The target is a bacterial SnoaL-like domain-containing protein.

Target sequence: MDIRATLTELCEAFNAHDLDRIMAFFADDCVLEMPRGAEPWGTRCEGKRSVRDALATRFEGLPDVHYGSGQHFADEAANTGMSKWTLTGTTREGVKKEVRGCDFYTFRDGKVIRKDSYWKIVE

Starting antibody Fv: VH: QVQLVQSGAEVKKPGSSVKVSCKASGYTSTSLVIHWVRQAPGQGLEWIGVIISLEDKTAYNQKFKGRATITADKSTSTAYMELSSLRSEDTAVYYCARDYYDVDDFVFLLDVWGQGTLVTVSS VL: QIQLTQSPSSLSASVGDRVTITCSASSSVIYMYWYQQKPGKAPKAWIYKTSNLQSGVPSRFSGSGSGTDYTLTISSLQPEDFATYYCQQFKGGRATFGGGTKVEIK

Structure prediction before any mutation:
């Protein structure tokens, strides 16, 4: 599989807010590790349904969210990839957000089994 | 800093309608995300619905579909909940509550509540 | 949609007692929220994101859980803790509340 091309297409699906298209990239036993939580790994969402619900929450909270300036990296031998981007969006209260972040991906049989997300802290 | 102030108590006859207002202050934005929740005497909290005024979107508890109408006036930062075809079972305190999405924590929160509006439905 | 079942519906306890309230969801949720309500007052946000205490909430309160099963615990009940506690969840832009647990003085 071409991991870098897959990450480009996945980023396009995220920017379309197309949950069905996004989740088609994920394995049934996938895991999302969110950038915040009570544990060192953040909040962990396990399984395709839990991950879908978490991503839906992002689009609900930031209806115009966009991941711009995407740059994708791959280690095919390790079945891993990374995307870095600049997130922009407006909260439902009208507050503008801009933050840089990245996601680390682990693949199995052409599907994402882990998405580990990191955000810069804007203070 | 943010406050929600509701209209005063009302006494209504069965079959009539009531419209409760919820004025927000302390906002720096004209948009409102307001939930409506009621509490019958001696009973628990029951969600009625929500308005996202920036998107002009509403959602309702199925129990109130066709009877509840939630609106907002962005120029006055005021949300309204109208309940029609009133019955004695609609006797309750009606609350508005602000929905705040913390994009950094990926959570919604009902952090500010109005003082409540008693609506009494009696013949 | 999602139903939240709180248990017990009421309890009587003495000052100093450990109190545990449970909230069970009909399907998995990511986070649970808790509200404290005193008679004649609006609810107050108490615990958010399952385990985070709102500002001003005493450290004797804690929240835990995942999936469908969540708890609120008061490690040593104080006179000001006698109230009704509600769990609440968000899914698909919709909120639901549990039926409440009334904590009364014994």
């Amino acid at each position: 599989m071409d991991i870098r091309a897959t990450l480009t297409e996945l980023c396009e699906a995220f920017n379309a807010h197309d949950l069905d298209r996004i989740m088609a990239f994920f394995a049934d036993d996938c895991v999302l590790e969110m950038p915040r939580g009570a544990e060192p790994w953040g909040t962990r969402c396990e399984g395709k349904r839990s991950v879908r619900d978490a991503l839906a929450t992002r689009f609900e909270g930031l209806p115009d969210v966009h991941y711009g300036s995407g740059q994708h990296f791959a280690d095919e031998a390790a079945n891993t990839g990374m995307s870095k981007w600049t997130l922009t969006g407006t909260t439902r209260e009208g507050v503008k957000k801009e933050v840089r972040g990245c996601d680390f991906y682990t693949f199995r049989d052409g599907k994402v089994i882990r998405k580990d997300s990191y955000w810069k802290i804007v203070e | 800093q943010v406050q929600l102030v509701q209209s005063g108590a009302e006494v209504k006859k069965p079959g009539s309608s009531v419209k409760v207002s919820c004025k927000a202050s302390g906002y720096t934005s004209t948009s409102l995300v307001i939930h409506w929740v009621r509490q019958a005497p001696g009973q628990g909290l029951e969600w009625i619905g929500v308005i996202i005024s920036l998107e002009d979107k509403t959602a309702y508890n199925q129990k109130f579909k066709g009877r509840a109408t939630i609106t907002a006036d962005k120029s006055t930062s005021t949300a309204y909940m109208e309940l029609s075809s009133l019955r004695s079972e609609d006797t309750a305190v009606y609350y508005c509550a602000r929905d705040y999405y913390d994009v950094d924590d990926f959570v919604f929160l009902l952090d500010v509540w109005g003082q409540g509006t008693l609506v009494t439905v009696s013949s | 949609q999602i139903q939240l079942t709180q248990s017990p519906s009421s309890l009587s306890a003495s000052v100093g007692d450990r109190v545990t309230i449970t909230c069970s969801a009909s399907s998995s949720v990511i986070y649970m929220y808790w509200y404290q309500q005193k008679p004649g007052k609006a609810p107050k946000a108490w615990i958010y994101k399952t385990s985070n205490l709102q500002s001003g909430v005493p450290s004797r309160f804690s929240g835990s859980g995942s999936g469908t099963d969540y708890t609120l615990t008061i490690s040593s009940l104080q006179p000001e803790d006698f109230a009704t506690y509600y769990c609440q969840q968000f899914k698909g832009g919709r909120a639901t509340f549990g039926g409440g647990t009334k904590v009364e003085i014994k």

All structures and binding effects described here are inferred by computation, not measured.

The first mutant changes heavy-chain serine 29 to aspartate, heavy-chain aspartate 99 to leucine and light-chain glycine 93 to isoleucine, numbering each chain sequentially. In the starting design, which serves as the template, these residues respectively form a hydrogen bond to the backbone of target Glu93, a salt bridge with target Arg92 and a backbone hydrogen bond to target Glu60. Predicted affinity decreases sharply, and the template stands. The mutant has no reliably modelled complex. Leucine cannot keep the salt bridge, but any of the three changes could be responsible.

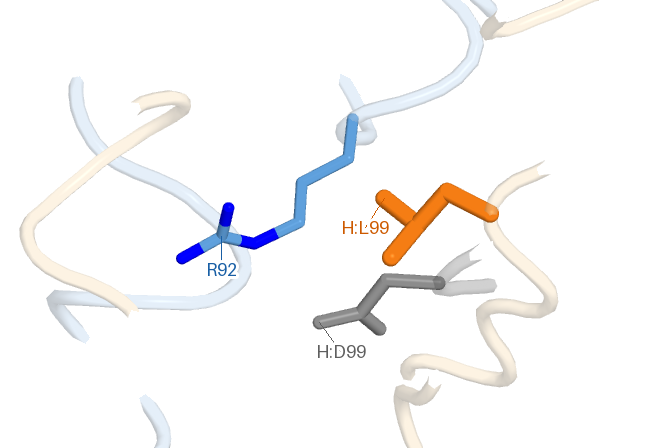
Heavy-chain aspartate 99 to leucine beside target Arg92, with the old side chain gray, the new one orange and the target blue. Only one of the repeated predictions is pictured each time, with dashes for its possible hydrogen bonds; some don't hold up in repeat predictions, and the text doesn't count them.

The second mutant changes heavy-chain valine 103 to phenylalanine in CDR-H3, where the valine rests against target Leu62, Lys97 and Trp119. Computed binding goes up, and this becomes the template. The ring keeps those contacts and reaches target Leu87, while heavy-chain Tyr101 gains contacts with target Leu62 and Glu93. A larger hydrophobic side chain probably fills this patch more completely.

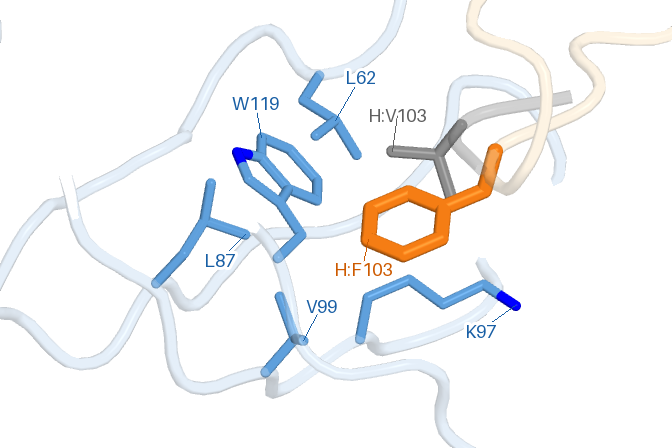
Heavy-chain valine 103 to phenylalanine among target Leu62, Leu87, Lys97, Val99 and Trp119.

Next, heavy-chain valine 33 to arginine is combined with light-chain lysine 91 to histidine and light-chain glycine 92 to tyrosine. The valine touches target Arg92, the lysine pairs with target Asp53, and the glycine backbone hydrogen-bonds to target Glu60. This mutant comes out behind in the prediction and is set aside. The histidine hydrogen-bonds to target Arg49, and the tyrosine meets target Arg52. The new arginine pairs with target Glu60 but lies close to target Arg92, which loses its salt bridge to heavy-chain Asp99. Repulsion there may outweigh the added contacts.

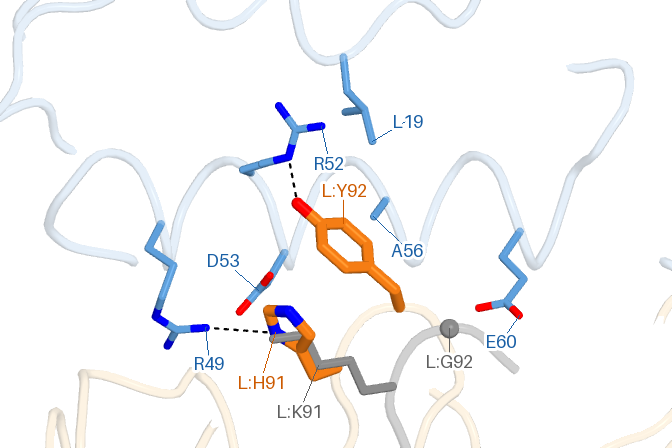
Light-chain lysine 91 to histidine and glycine 92 to tyrosine near target Arg49, Arg52, Asp53 and Glu60.

The fourth mutant changes heavy-chain aspartate 104 to asparagine, at a CDR-H3 position whose backbone hydrogen-bonds to target Arg36. It is predicted to bind much worse and is dropped. No dependable structure emerges, but since asparagine is nearly the same size, the likely cause is the loss of negative charge near target Arg36 and Lys97.

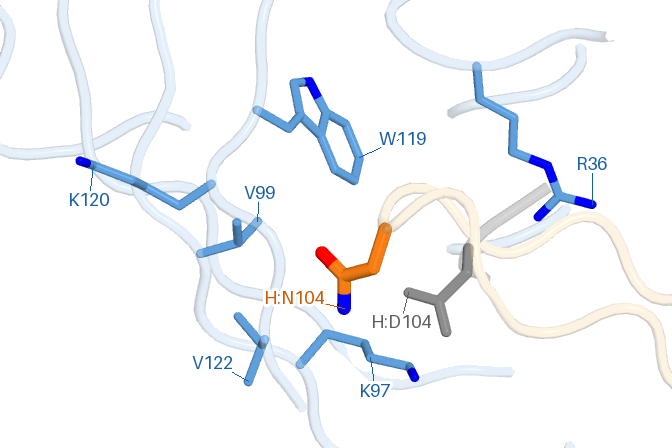
Heavy-chain aspartate 104 to asparagine with target Arg36, Lys97, Trp119 and Lys120.

Heavy-chain serine 31 to glutamine is then paired with light-chain glycine 93 to lysine. The serine, in CDR-H1, lies against target Glu93, and the glycine, in CDR-L3, grazes target Glu60. Computed binding goes down steeply, so neither is kept. The mutant's placement on the target is uncertain. Both changes lengthen small residues, and crowding at either site is plausible.

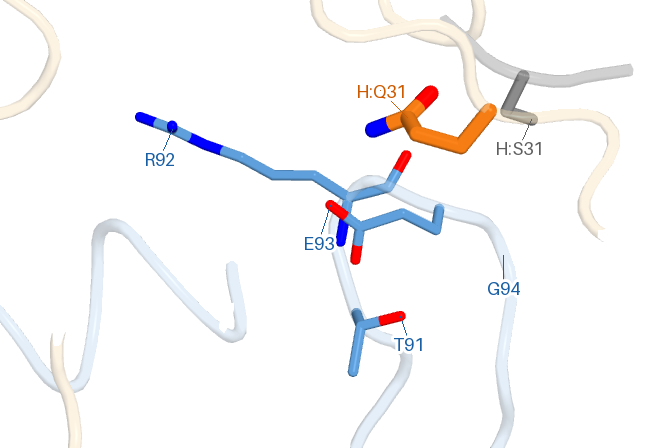
Heavy-chain serine 31 to glutamine, overlaid on the template's pose, beside target Thr91, Arg92, Glu93 and Gly94.

The sixth mutant changes heavy-chain phenylalanine 106 to aspartate. This CDR-H3 ring contacts target Met34, Pro35, Arg36 and Trp119. Predicted affinity increases, and the aspartate is carried forward. It forms a salt bridge with target Arg58, which also gains hydrogen bonds with heavy-chain Tyr101 and the backbone of heavy-chain Phe103. This polar network appears to be worth more than the lost aromatic packing.

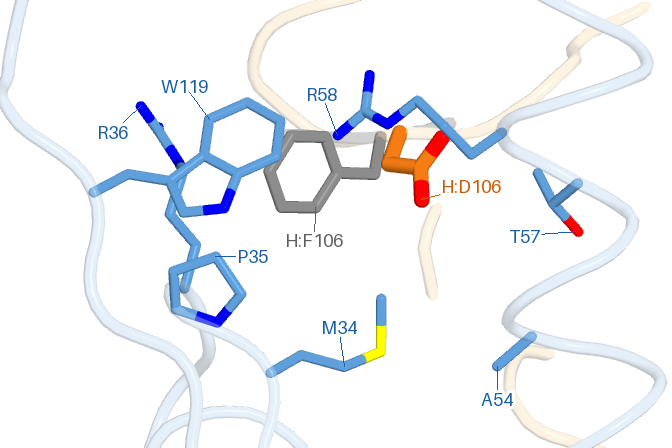
Heavy-chain phenylalanine 106 to aspartate with target Met34, Pro35, Arg36, Arg58 and Trp119.

Heavy-chain serine 31 to isoleucine comes next, at a position now only lightly touching target Arg92. In predicted binding the mutant scores far below the template, and serine stays. There is no trustworthy model of the complex, and so light a contact does not explain the loss. Taken with the earlier glutamine mutant, the result suggests that this site needs a small residue.

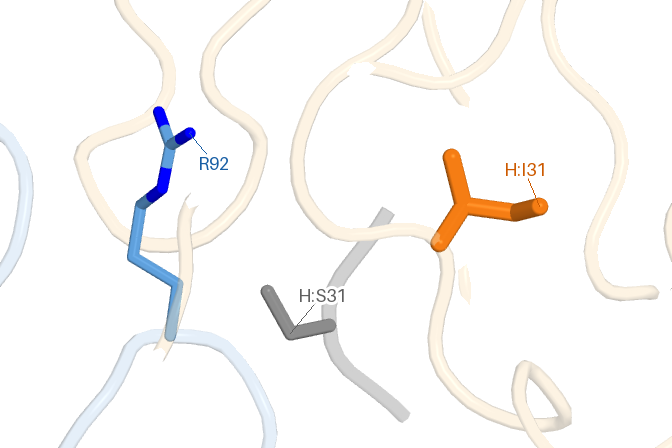
Heavy-chain serine 31 to isoleucine, overlaid on the template's pose, next to target Arg92.

The eighth mutant combines heavy-chain aspartate 105 to glutamate with light-chain isoleucine 30 to leucine. The aspartate brushes target Arg36, while the isoleucine, in CDR-L1, sits against target Cys45, Asp53 and Ala54. The pair comes out ahead in the prediction and enters the template. The glutamate stays peripheral, and the leucine lies along the target helix at Ser50, Asp53 and Ala54. Elsewhere, heavy-chain contacts with target Arg92 and Glu93 are gained, while others, including the salt bridge from light-chain Lys91 to target Asp53, are lost. The antibody may settle differently, but neither change can be credited alone.

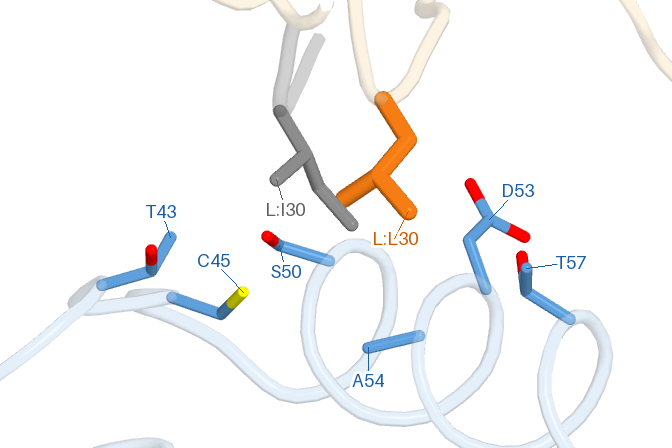
Light-chain isoleucine 30 to leucine near target Cys45, Ser50, Asp53 and Ala54.

Three heavy-chain changes follow together: tyrosine 101 to valine, phenylalanine 103 to glutamate and glutamate 105 to glutamine. The tyrosine hydrogen-bonds to target Arg58 and Glu93 and covers target Gly61, Leu62 and Thr91. The phenylalanine occupies its hydrophobic patch, and the glutamate skims target Arg36 and Gly37. Predicted affinity decreases greatly, and the template is retained. No binding geometry can be assigned with confidence, though removing two well-packed rings probably matters more than altering the peripheral residue.

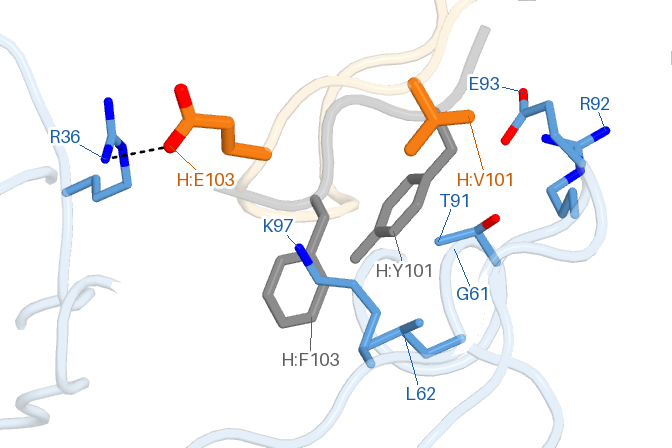
Heavy-chain tyrosine 101 to valine and phenylalanine 103 to glutamate with target Gly61, Leu62, Thr91, Glu93 and Lys97.

The tenth mutant joins heavy-chain aspartate 99 to serine, heavy-chain phenylalanine 103 to glutamate and light-chain tyrosine 31 to arginine. The aspartate pairs with target Arg92, the phenylalanine contacts target Leu62, Leu87, Lys97 and Trp119, and the tyrosine just reaches target Met34, Thr43 and Cys45. This combination falls far behind in the prediction and is discarded. Its contacts cannot be reliably modelled. A lost salt bridge and a charge placed against hydrophobic residues are both plausible causes.

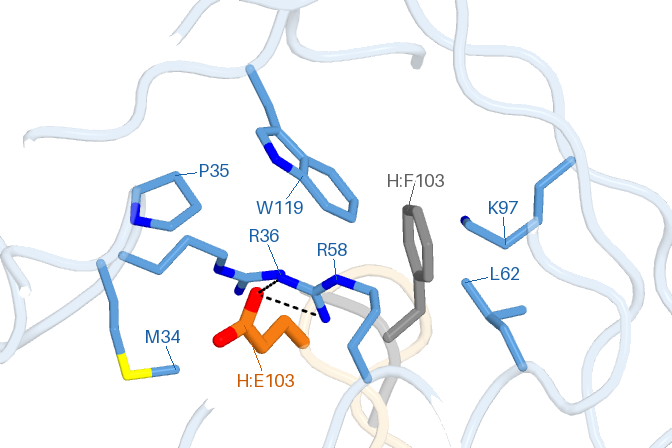
Heavy-chain phenylalanine 103 to glutamate near target Arg36, Arg58, Leu62, Lys97 and Trp119.

The next change is heavy-chain aspartate 104 to glutamate, where the aspartate now makes only glancing contact with target Arg36. Computed binding is essentially unchanged, and the template keeps aspartate. The glutamate forms a salt bridge with target Arg36, while heavy-chain Asp106 loses a hydrogen bond to the backbone of target Arg58. Set beside the asparagine mutant, this suggests that charge matters more here than length.

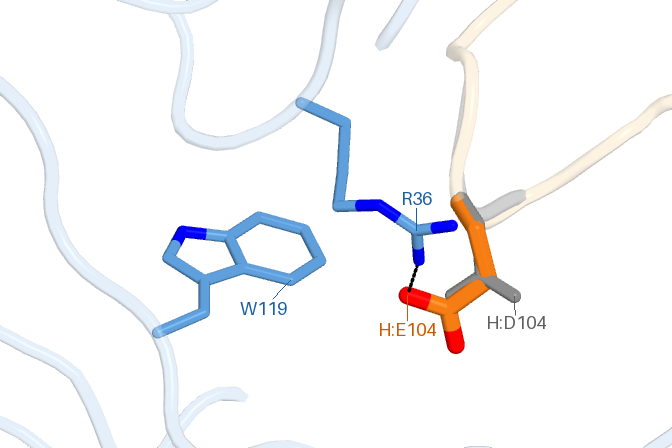
Heavy-chain aspartate 104 to glutamate beside target Arg36 and Trp119.

The twelfth mutant changes heavy-chain aspartate 104 to glycine, light-chain leucine 30 to histidine and light-chain tyrosine 31 to methionine. The leucine rests on target Ser50, Asp53 and Ala54, while the aspartate grazes target Arg36 and the tyrosine skims target Met34, Thr43 and Cys45. The mutant is predicted to bind far worse and is not kept. Its position on the target is unresolved. Losing the negative charge could suffice, although the light-chain changes may contribute.

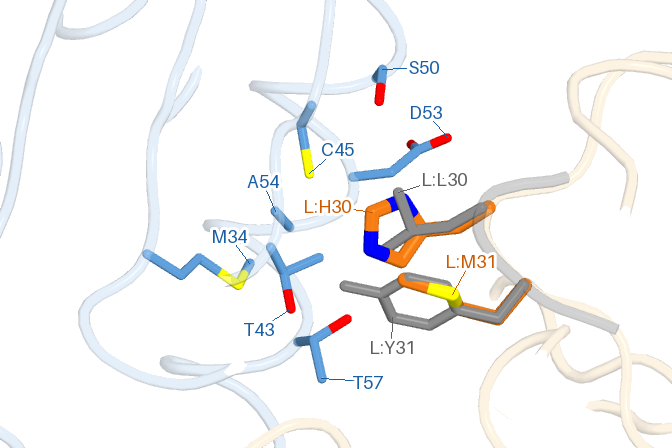
Light-chain leucine 30 to histidine and tyrosine 31 to methionine, overlaid on the template's pose, with target Thr43, Cys45, Ser50, Asp53 and Ala54.

Heavy-chain tyrosine 100 to lysine alters a CDR-H3 residue that scarcely reaches target Glu93. Predicted affinity holds about level, leaving the template as it is. The lysine makes the same marginal contact and no salt bridge, so this side chain seems to contribute little.

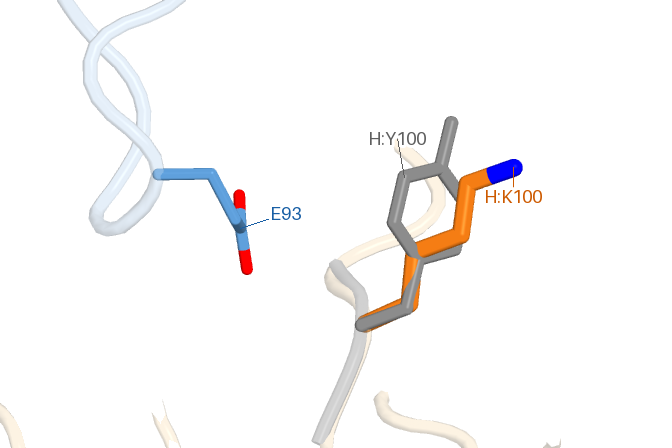
Heavy-chain tyrosine 100 to lysine next to target Glu93.

The fourteenth mutant changes heavy-chain phenylalanine 103 to leucine. The ring contacts target Leu62, Leu87, Lys97 and Trp119, and the residue's backbone hydrogen-bonds to target Arg58. Computed binding stays about the same, and phenylalanine remains. Leucine keeps the hydrogen bond and lies against target Arg58, Lys97 and Trp119, giving up the two target leucines. Hydrophobic bulk, rather than an aromatic ring as such, appears to be the requirement.

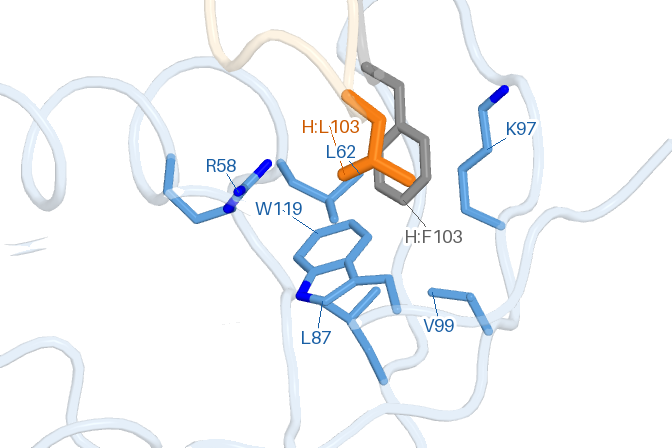
Heavy-chain phenylalanine 103 to leucine among target Arg58, Leu62, Leu87, Lys97 and Trp119.

Another mutant combines heavy-chain tyrosine 100 to lysine, light-chain serine 28 to glutamate and light-chain tyrosine 31 to tryptophan. The old residues touch the target only faintly: the first at Glu93, the second at Arg49 and the third at Met34, Thr43 and Cys45. The mutant is predicted to bind better and becomes the template. The glutamate now rests against target Arg49, the tryptophan covers target Thr43 and Cys45, and heavy-chain Phe103 reaches target Val99. Because the lysine made no clear difference alone, the gain probably comes from closer packing by one or both light-chain changes.

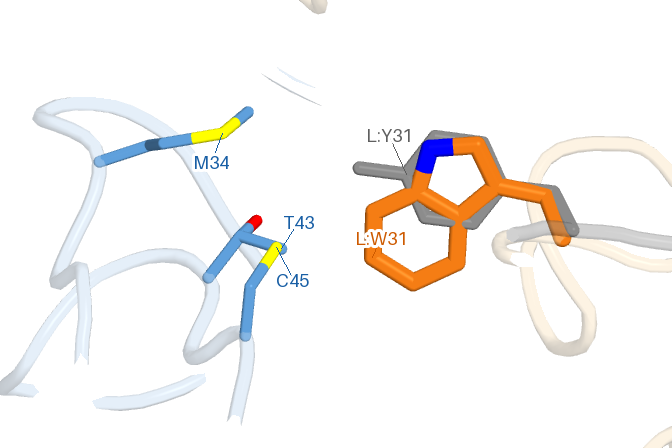
Light-chain tyrosine 31 to tryptophan with target Met34, Thr43 and Cys45.

This mutant is the best design overall, with a confidently modelled interface and predicted affinity far above that of the start. It carries heavy-chain Lys100, Phe103, Glu105 and Asp106, and light-chain Glu28, Leu30 and Trp31.

Final sequence: VH: QVQLVQSGAEVKKPGSSVKVSCKASGYTSTSLVIHWVRQAPGQGLEWIGVIISLEDKTAYNQKFKGRATITADKSTSTAYMELSSLRSEDTAVYYCARDKYDFDEDVFLLDVWGQGTLVTVSS VL: QIQLTQSPSSLSASVGDRVTITCSASSEVLWMYWYQQKPGKAPKAWIYKTSNLQSGVPSRFSGSGSGTDYTLTISSLQPEDFATYYCQQFKGGRATFGGGTKVEIK

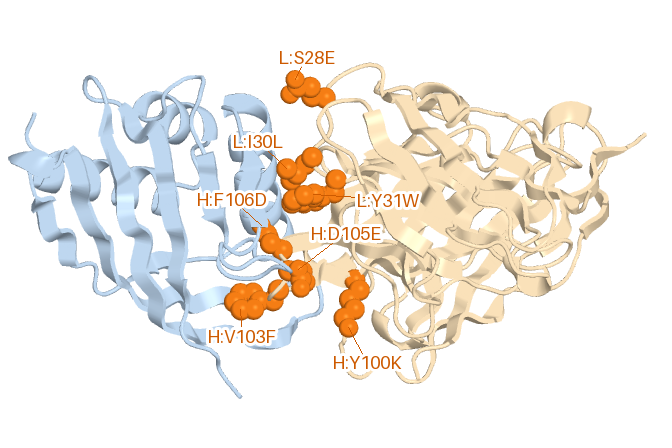
The whole final complex, with the target pale blue, the antibody pale orange and side chains that differ from the start as orange spheres.

Against this target, the predictions favor an interface carried by CDR-H3. Heavy-chain position 103 suits a bulky hydrophobic residue, phenylalanine or leucine, against target Lys97 and Trp119. Acidic residues meet the target's arginines: heavy-chain Asp106 at Arg58, aspartate or glutamate at heavy-chain 104 near Arg36, and heavy-chain Asp99 at Arg92, although the last is never changed alone. Heavy-chain Tyr101 and Phe108 supply aromatic packing around target Gly61. In CDR-L1, on the evidence of combined changes only, the predictions favor light-chain Glu28 and Leu30 along the target helix and light-chain Trp31 on the neighboring strand. They disfavor removing the charge at heavy-chain 104 or enlarging heavy-chain Ser31 and, less certainly, placing a charge at heavy-chain 103 or a positive side chain beside target Arg92.